The binder covers a surface of a pyrin domain-containing protein from Percomorphaceae where an acidic loop lies beside helices bearing both polar and hydrophobic side chains.

Target: MASVKEVLFATLEELLPEQLNTFQWYLTSDVLEGFDHIPRGRINGVSRTSTVDLLVDTYGYNGAITITVTVLLKMKLKLRAETLQKKYAEGKTNFF

Starting antibody Fv: VH: QVQLVQSGAEVKKPGASVKVSCKGSGYEFKYYSIHWVRQAPGQRLEWIGEIRPRSGKTKYNQKFKGRVTLTVDISASTAYMELSSLRSEDTAVYYCARFNILPELISMFDIWGQGTLVTVSS VL: DVVMTQSPLSLPVTPGEPASISCRSSQSLVLFFGITLLNWYLQKPGQSPQLLIYGVSNRASGVPDRFSGSGSGTDFTLKISRVEAEDVGVYYCMQALQLPYTFGQGTKVEIK

Modelled complex:
Amino acid sequence: MASVKEVLFATLEELLPEQLNTFQWYLTSDVLEGFDHIPRGRINGVSRTSTVDLLVDTYGYNGAITITVTVLLKMKLKLRAETLQKKYAEGKTNFF
Amino acid sequence: QVQLVQSGAEVKKPGASVKVSCKGSGYEFKYYSIHWVRQAPGQRLEWIGEIRPRSGKTKYNQKFKGRVTLTVDISASTAYMELSSLRSEDTAVYYCARFNILPELISMFDIWGQGTLVTVSS
Amino acid sequence: DVVMTQSPLSLPVTPGEPASISCRSSQSLVLFFGITLLNWYLQKPGQSPQLLIYGVSNRASGVPDRFSGSGSGTDFTLKISRVEAEDVGVYYCMQALQLPYTFGQGTKVEIK
Repeated sequence: MASVKEVLFATLEELLPEQLNTFQWYLTSDVLEGFDHIPRGRINGVSRTSTVDLLVDTYGYNGAITITVTVLLKMKLKLRAETLQKKYAEGKTNFF
Repeated sequence: QVQLVQSGAEVKKPGASVKVSCKGSGYEFKYYSIHWVRQAPGQRLEWIGEIRPRSGKTKYNQKFKGRVTLTVDISASTAYMELSSLRSEDTAVYYCARFNILPELISMFDIWGQGTLVTVSS
Repeated sequence: DVVMTQSPLSLPVTPGEPASISCRSSQSLVLFFGITLLNWYLQKPGQSPQLLIYGVSNRASGVPDRFSGSGSGTDFTLKISRVEAEDVGVYYCMQALQLPYTFGQGTKVEIK
């Protein structure tokens, strides 16, 4: 079973370098009510693994997935957002 | 297990202030905003405002702007609502609630405090 | 502000019979991709509100399947297929689309 960080990393691995830059740029904006943006100095130009670590540290596991889905949708990457939602839901339904 | 526990009932005179606390437990407090909602006797629920624990950022219902102040103490996992210049119409039960946004992008108040009765009378 | 209107405001019900509560919003509650930000809360006597239904039709954890939600756009319905004594209380719809978040007037469900 893939961890939340592994699911997030796999998602970011599918992004072209230009798309990763755009993704990180969205993280510096208030993209969803109730979630604070990440300061530009912490996220600009960092690796995909560092981006995942920062997402989880900033938002927790559920919040990191939710923010990632939100940003992917703003980037018009609906299929990737839906795939991420599905993978996360599958991991949760194996408990309780 | 996951719960919000509020401070006890208050009786105040018009013109005074009240500060209600809301302590979260059983979850990582910093990752969820805390909202405040009140219910006057026989009235509908009314949203007051929100606070984001990590940044301390707030948003207020315009109806209460200037009289309400929301704060947070992350180390104590506690949010506070202070309402000033109290009037008799501020008599209500005040709730804190945890705001959640799921990966499906559906948002709701999933956990509520038990409520704090604030009575404003001469 | 988005105005939420419930009907009926009072709903006496015989145990075992169905109940239906209507909620209308003054504007569409649809976000992008068909996501609809309409929630239902139950406030039992002497208790705080509790989440019942989120996103129109999703039951919160522990909510029995006799509760169902439906609707779209501006018109929403909560149904209880077979009312039990523990279902008494005031039911509120709530929009979570835009600030300030707003609630309906409440529907008081009572055993008659």

Nothing here is measured in an assay: structures and binding outcomes alike are computed. Numbering is sequential along each chain. Binder residues are marked VH or VL, and unmarked residues belong to the target. Each design modifies the reference, the best sequence so far.

## Design 1

Problem: What follows from VH R52H in CDR-H2 and VH P103F in CDR-H3?

Solution: Predicted binding is greatly reduced. Histidine rests against F35 and D36 but loses arginine's salt bridges to E33 and D36. Phenylalanine keeps proline's Y88 contact while losing I65 and the backbone hydrogen bond to Q85. The binder shifts, and VH Y31 loses its bond to D57.

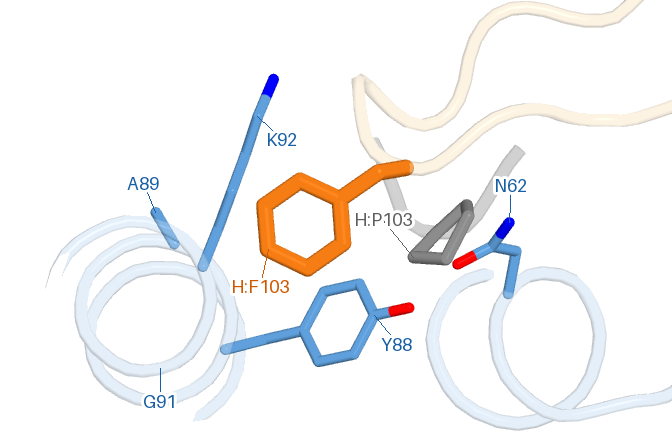
VH P103F near Y88, A89 and K92, with the old binder laid onto the new pose, the old side chain gray, the new orange and target residues blue. Dashes in these pictures mark polar contacts in a single prediction; the text follows the consensus of the predictions, so the two can differ.

## Design 2

Problem: How do VH Y31L, VH R54K, VH I101Y and VH L102Q fare?

Solution: They are predicted to be very damaging. Leucine gives up tyrosine's contacts with T58, G60 and the D57 backbone. VH K54 bonds to that backbone instead, and VH Y101 to E33's, while its own backbone bond moves from T66 to N62. The new bonds apparently fail to compensate.

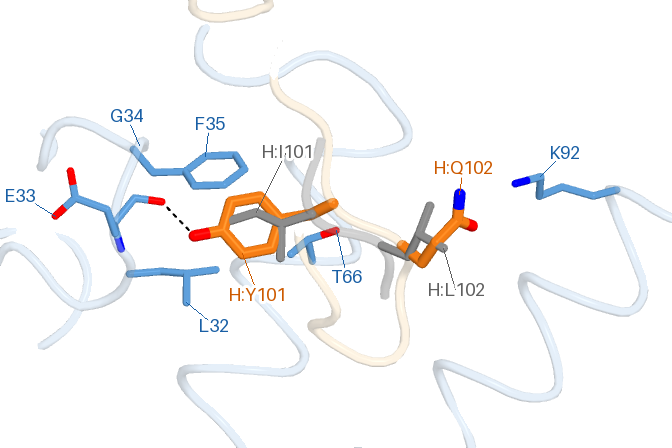
VH I101Y and VH L102Q near E33, F35 and T66.

## Design 3

Problem: What about VH E50S, VH R54N, VH P103F and VL F32V?

Solution: A much weaker binder is expected. Previously VH E50 sat near the like-charged E33, VH P103 against I65 and Y88, and VL F32 against L73. The new complex is too uncertain to show which change matters.

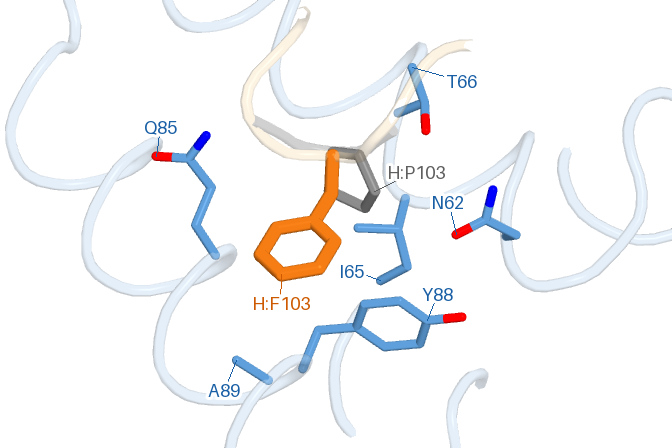
VH P103F near I65, Q85 and Y88.

## Design 4

Problem: What do VH R52S, VH R54W, VH K57N and VH P103N do?

Solution: The design is predicted to bind far more weakly and cannot be placed reliably. Removing three positive charges from CDR-H2 plausibly costs attraction to E33 and D36, although losing the proline may also contribute.

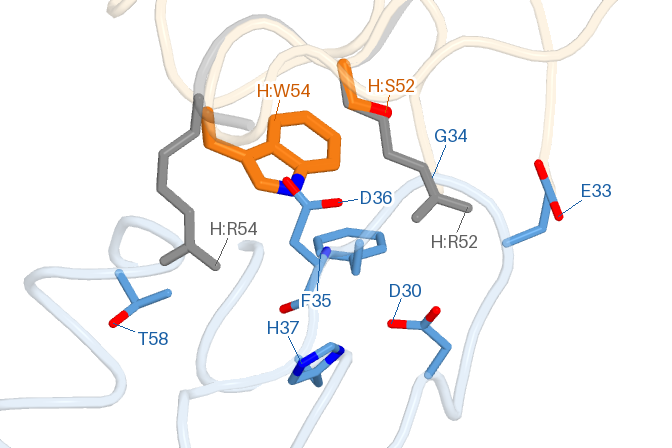
VH R54W and VH R52S near E33, D36 and T58, with the variant laid onto the earlier pose.

## Design 5

Problem: How does CDR-H3 respond to VH I101N and VH P103D?

Solution: Predicted binding falls sharply, leaving no trustworthy structure. The old side chains touched L32, F35, I65 and Y88, and polar replacements probably suit those hydrophobic neighbours poorly.

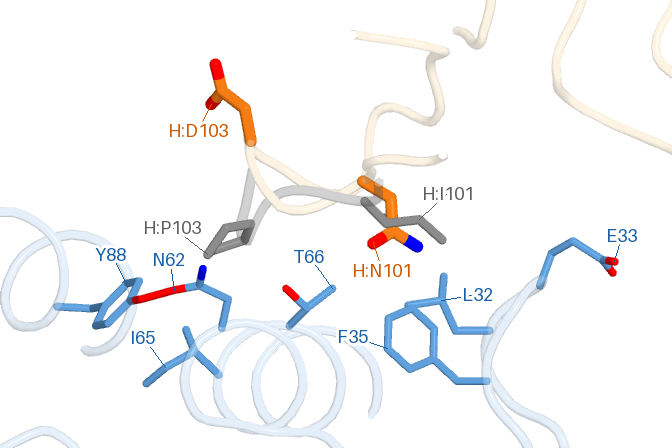
VH I101N and VH P103D near F35, I65 and Y88.

## Design 6

Problem: What happens with VH F99Y and VH I101V in the same loop?

Solution: The pair is predicted to be advantageous, and this becomes the reference. Valine, one carbon smaller, preserves packing against L32, F35 and T66 and the backbone bond to T66. Tyrosine, like phenylalanine, only grazes E33. These contacts do not explain the gain.

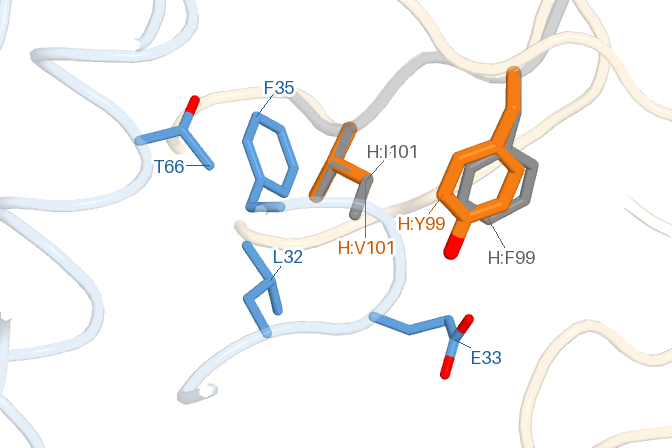
VH I101V and VH F99Y near L32, E33, F35 and T66.

## Design 7

Problem: What comes of VH N100F with VL F32E in CDR-L1?

Solution: Predicted binding is improved, and both replacements carry forward. VH F100 lies against N62, where asparagine had no lasting contact. The light chain loses packing from VL residue 32 to L73 and from VL F33 to K78. The new ring may outweigh these losses, but neither replacement is tested alone.

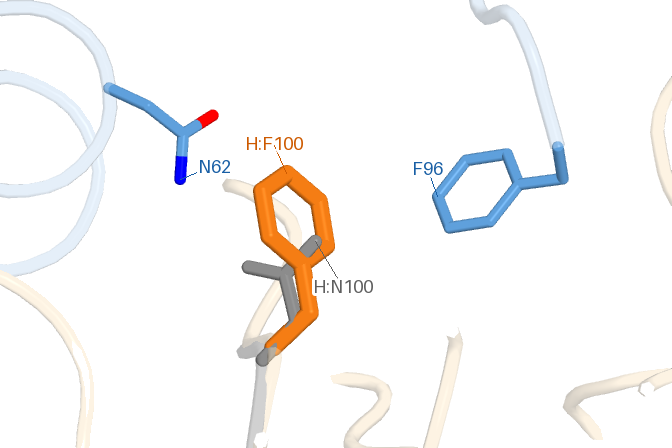
VH N100F near N62 and F96.

## Design 8

Problem: How do VH E50H, VH E104T, VH L105M and VH D110F compare with the reference?

Solution: This design is expected to be a weaker binder. Histidine removes a like charge near E33, methionine trades leucine's V69 contact for T70, and VH F110 reaches F96. Such seemingly useful changes leave the decline unexplained.

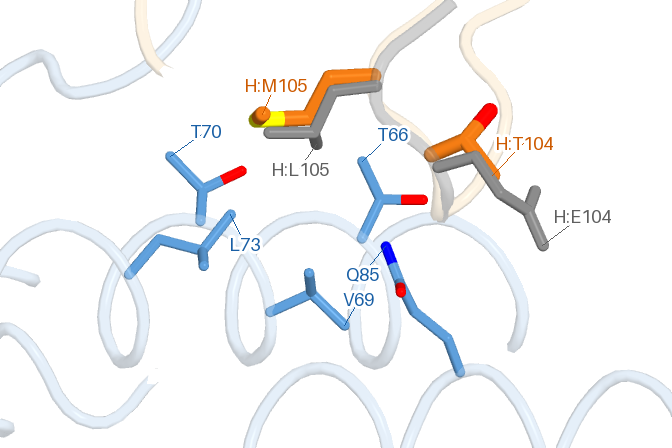
VH L105M and VH E104T near V69, T70 and Q85.

## Design 9

Problem: What if the reversions VH Y99F and VH V101I accompany VH F100P and VL L31K?

Solution: The combination is predicted to be severely damaging, and its placement is uncertain. Proline removes the ring that met N62 and may distort the adjacent backbone, through which VH V101 bonds to N62 and T66 in the reference.

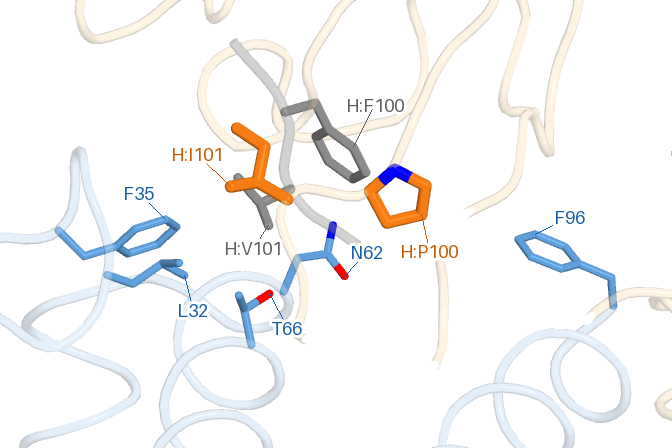
VH V101I and VH F100P near F35, N62 and T66.

## Design 10

Problem: What is the effect of VL A60L and VL S61L in CDR-L2?

Solution: Predicted binding is essentially unchanged, so the reference stays. Neither position engages the target steadily before or after, which probably leaves the added hydrophobic bulk unused.

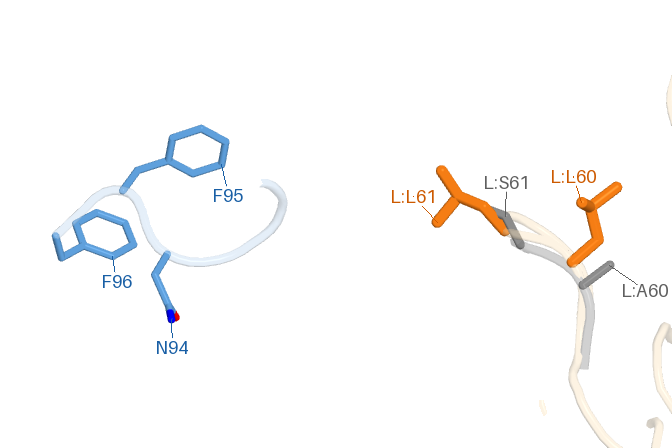
VL S61L and VL A60L with N94, F95 and F96.

## Design 11

Problem: Where do VH Y31H, VH F100H, VH V101I and VH M108P lead?

Solution: Much weaker binding is predicted, without a dependable pose. The first three replace residues contacting D57, N62 and F35, respectively. VH M108 had no stable contact, but proline there could reshape CDR-H3. The effects cannot be separated.

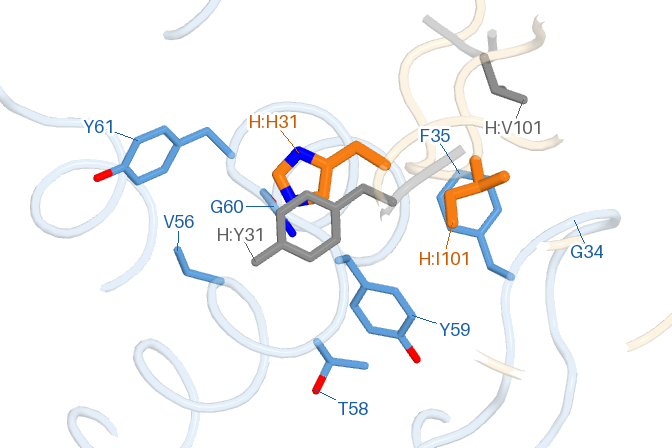
VH Y31H and VH V101I near F35, Y59 and G60, with the variant laid onto the earlier pose.

## Design 12

Problem: What results from VH V101G, VH M108H, VH D110R and VL S61K?

Solution: Predicted binding is strongly reduced, and the new contacts are unresolved. Of the four old residues, only VH V101 held the target steadily. Glycine removes the side chain that met F35 and T66 and may loosen the loop.

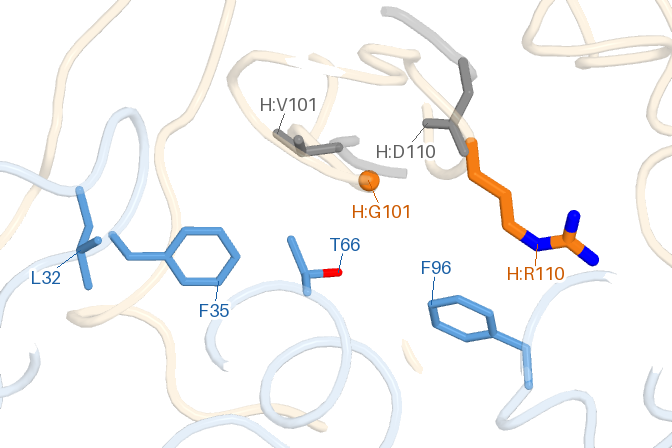
VH V101G and VH D110R with F35, T66 and F96.

## Design 13

Problem: How do VH K59Q, VH Y99W, VH E104K and VL A60P perform?

Solution: The design is predicted to bind more weakly. Glutamine turns lysine's salt bridge with E33 into a hydrogen bond, a possible cause. VH residues 99 and 104 remain peripheral, and gains such as VL P60 against F96 apparently fall short.

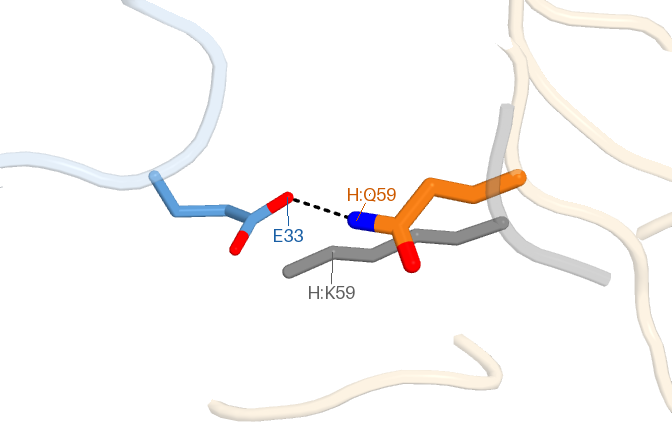
VH K59Q beside E33.

## Design 14

Problem: What about VH F100W with the framework replacement VL Y54R?

Solution: The pair is predicted to be damaging. Tryptophan retains N62 and adds F96, but VH V101 loses its backbone bond to N62, perhaps because the larger ring nudges the loop. VL residue 54 has no persistent contact in either form.

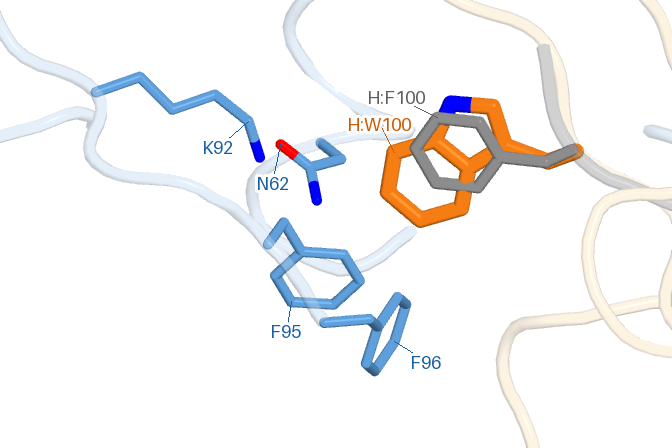
VH F100W near N62 and F96.

## Design 15

Problem: What happens when VH Y31H in CDR-H1 joins VL L31K, VL I35V and VL A96T?

Solution: The design is predicted to bind more tightly and becomes the reference. Histidine loses T58 but keeps Y59, G60 and the bond to D57's backbone. The VL replacements make no steady contacts, yet VL E32 gains a salt bridge with K74 and VL F33 packs against it, suggesting an indirect adjustment of CDR-L1.

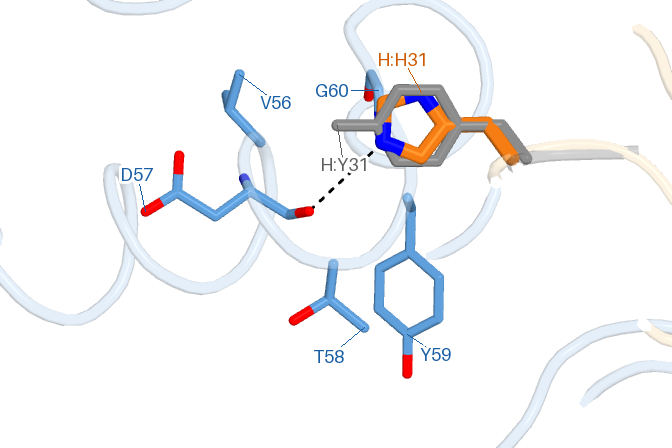
VH Y31H near D57, Y59 and G60.

## Design 16

Problem: How does CDR-L1 take VL E32R and VL F33L?

Solution: They are predicted to be tolerated, with about equal binding, and the reference stays. Both positions lose K74, while leucine keeps L73. VH R52 gains a salt bridge to D30, which may offset the loss.

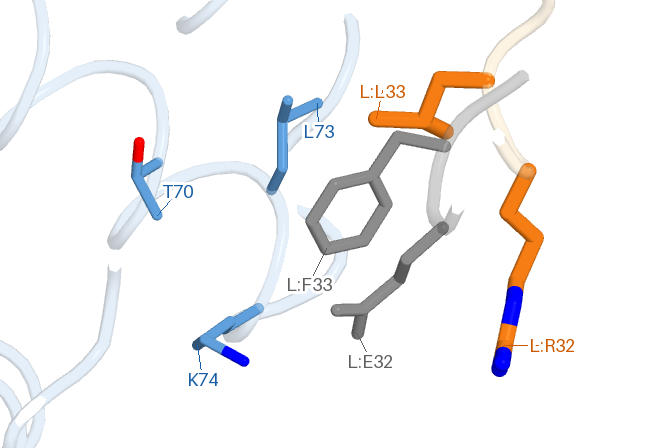
VL F33L and VL E32R near T70, L73 and K74.

## Design 17

Problem: What do VH Y32N, VH S55T, VH Y99I and VH V101I bring?

Solution: A weaker binder is expected. Threonine keeps serine's bond to D36, and VH I101 keeps valine's contacts. The tyrosines' glancing contacts with N62, E33 and G34 disappear, as does VH R54's bond to the D57 backbone, so these rings may support neighbouring loops.

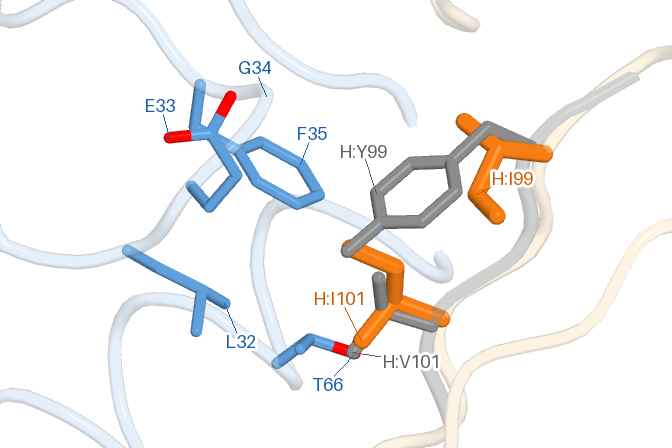
VH V101I and VH Y99I near E33, F35 and T66.

## What the predictions favor

Design 15 is the best overall and is predicted to bind far more tightly than the start. It carries VH Y31H, VH F99Y, VH N100F, VH I101V, VL L31K, VL F32E, VL I35V and VL A96T.

Final sequence: VH: QVQLVQSGAEVKKPGASVKVSCKGSGYEFKHYSIHWVRQAPGQRLEWIGEIRPRSGKTKYNQKFKGRVTLTVDISASTAYMELSSLRSEDTAVYYCARYFVLPELISMFDIWGQGTLVTVSS VL: DVVMTQSPLSLPVTPGEPASISCRSSQSLVKEFGVTLLNWYLQKPGQSPQLLIYGVSNRASGVPDRFSGSGSGTDFTLKISRVEAEDVGVYYCMQTLQLPYTFGQGTKVEIK

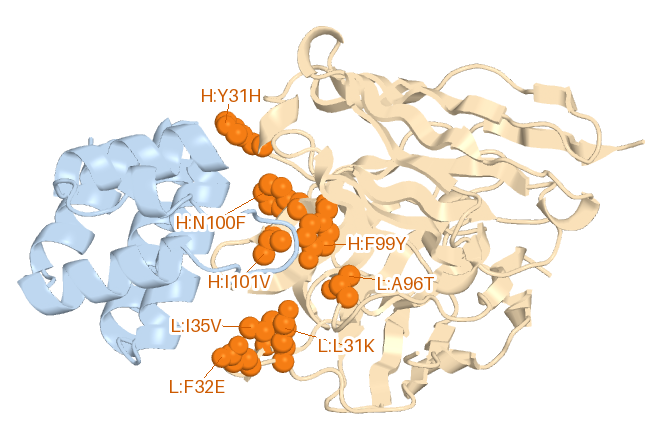
The final complex, with the target pale blue, the binder pale orange and side chains that differ from the start as orange spheres.

At the acidic loop, the predictions favor positive charge and hydrogen bond donors: VH R52 and VH K59 for E33, and VH R52 and VH S55 for D36. VH residue 31 suits a ring that can bond to D57's backbone, either histidine or tyrosine.

In CDR-H3, they favor closely fitting nonpolar residues: VH F100 against N62, VH V101 against F35 and T66, and VH P103 against I65 and Y88, with the loop's backbone bonds to N62, T66 and Q85 intact. A hydrophobic VL residue 33 covers L73, while the salt bridge to K74 appears dispensable.

Although all replacements come in groups, the pattern argues against stripping positive charge from CDR-H2, replacing VH P103, adding prolines to CDR-H3, or putting glycine or a polar side chain at VH residue 101.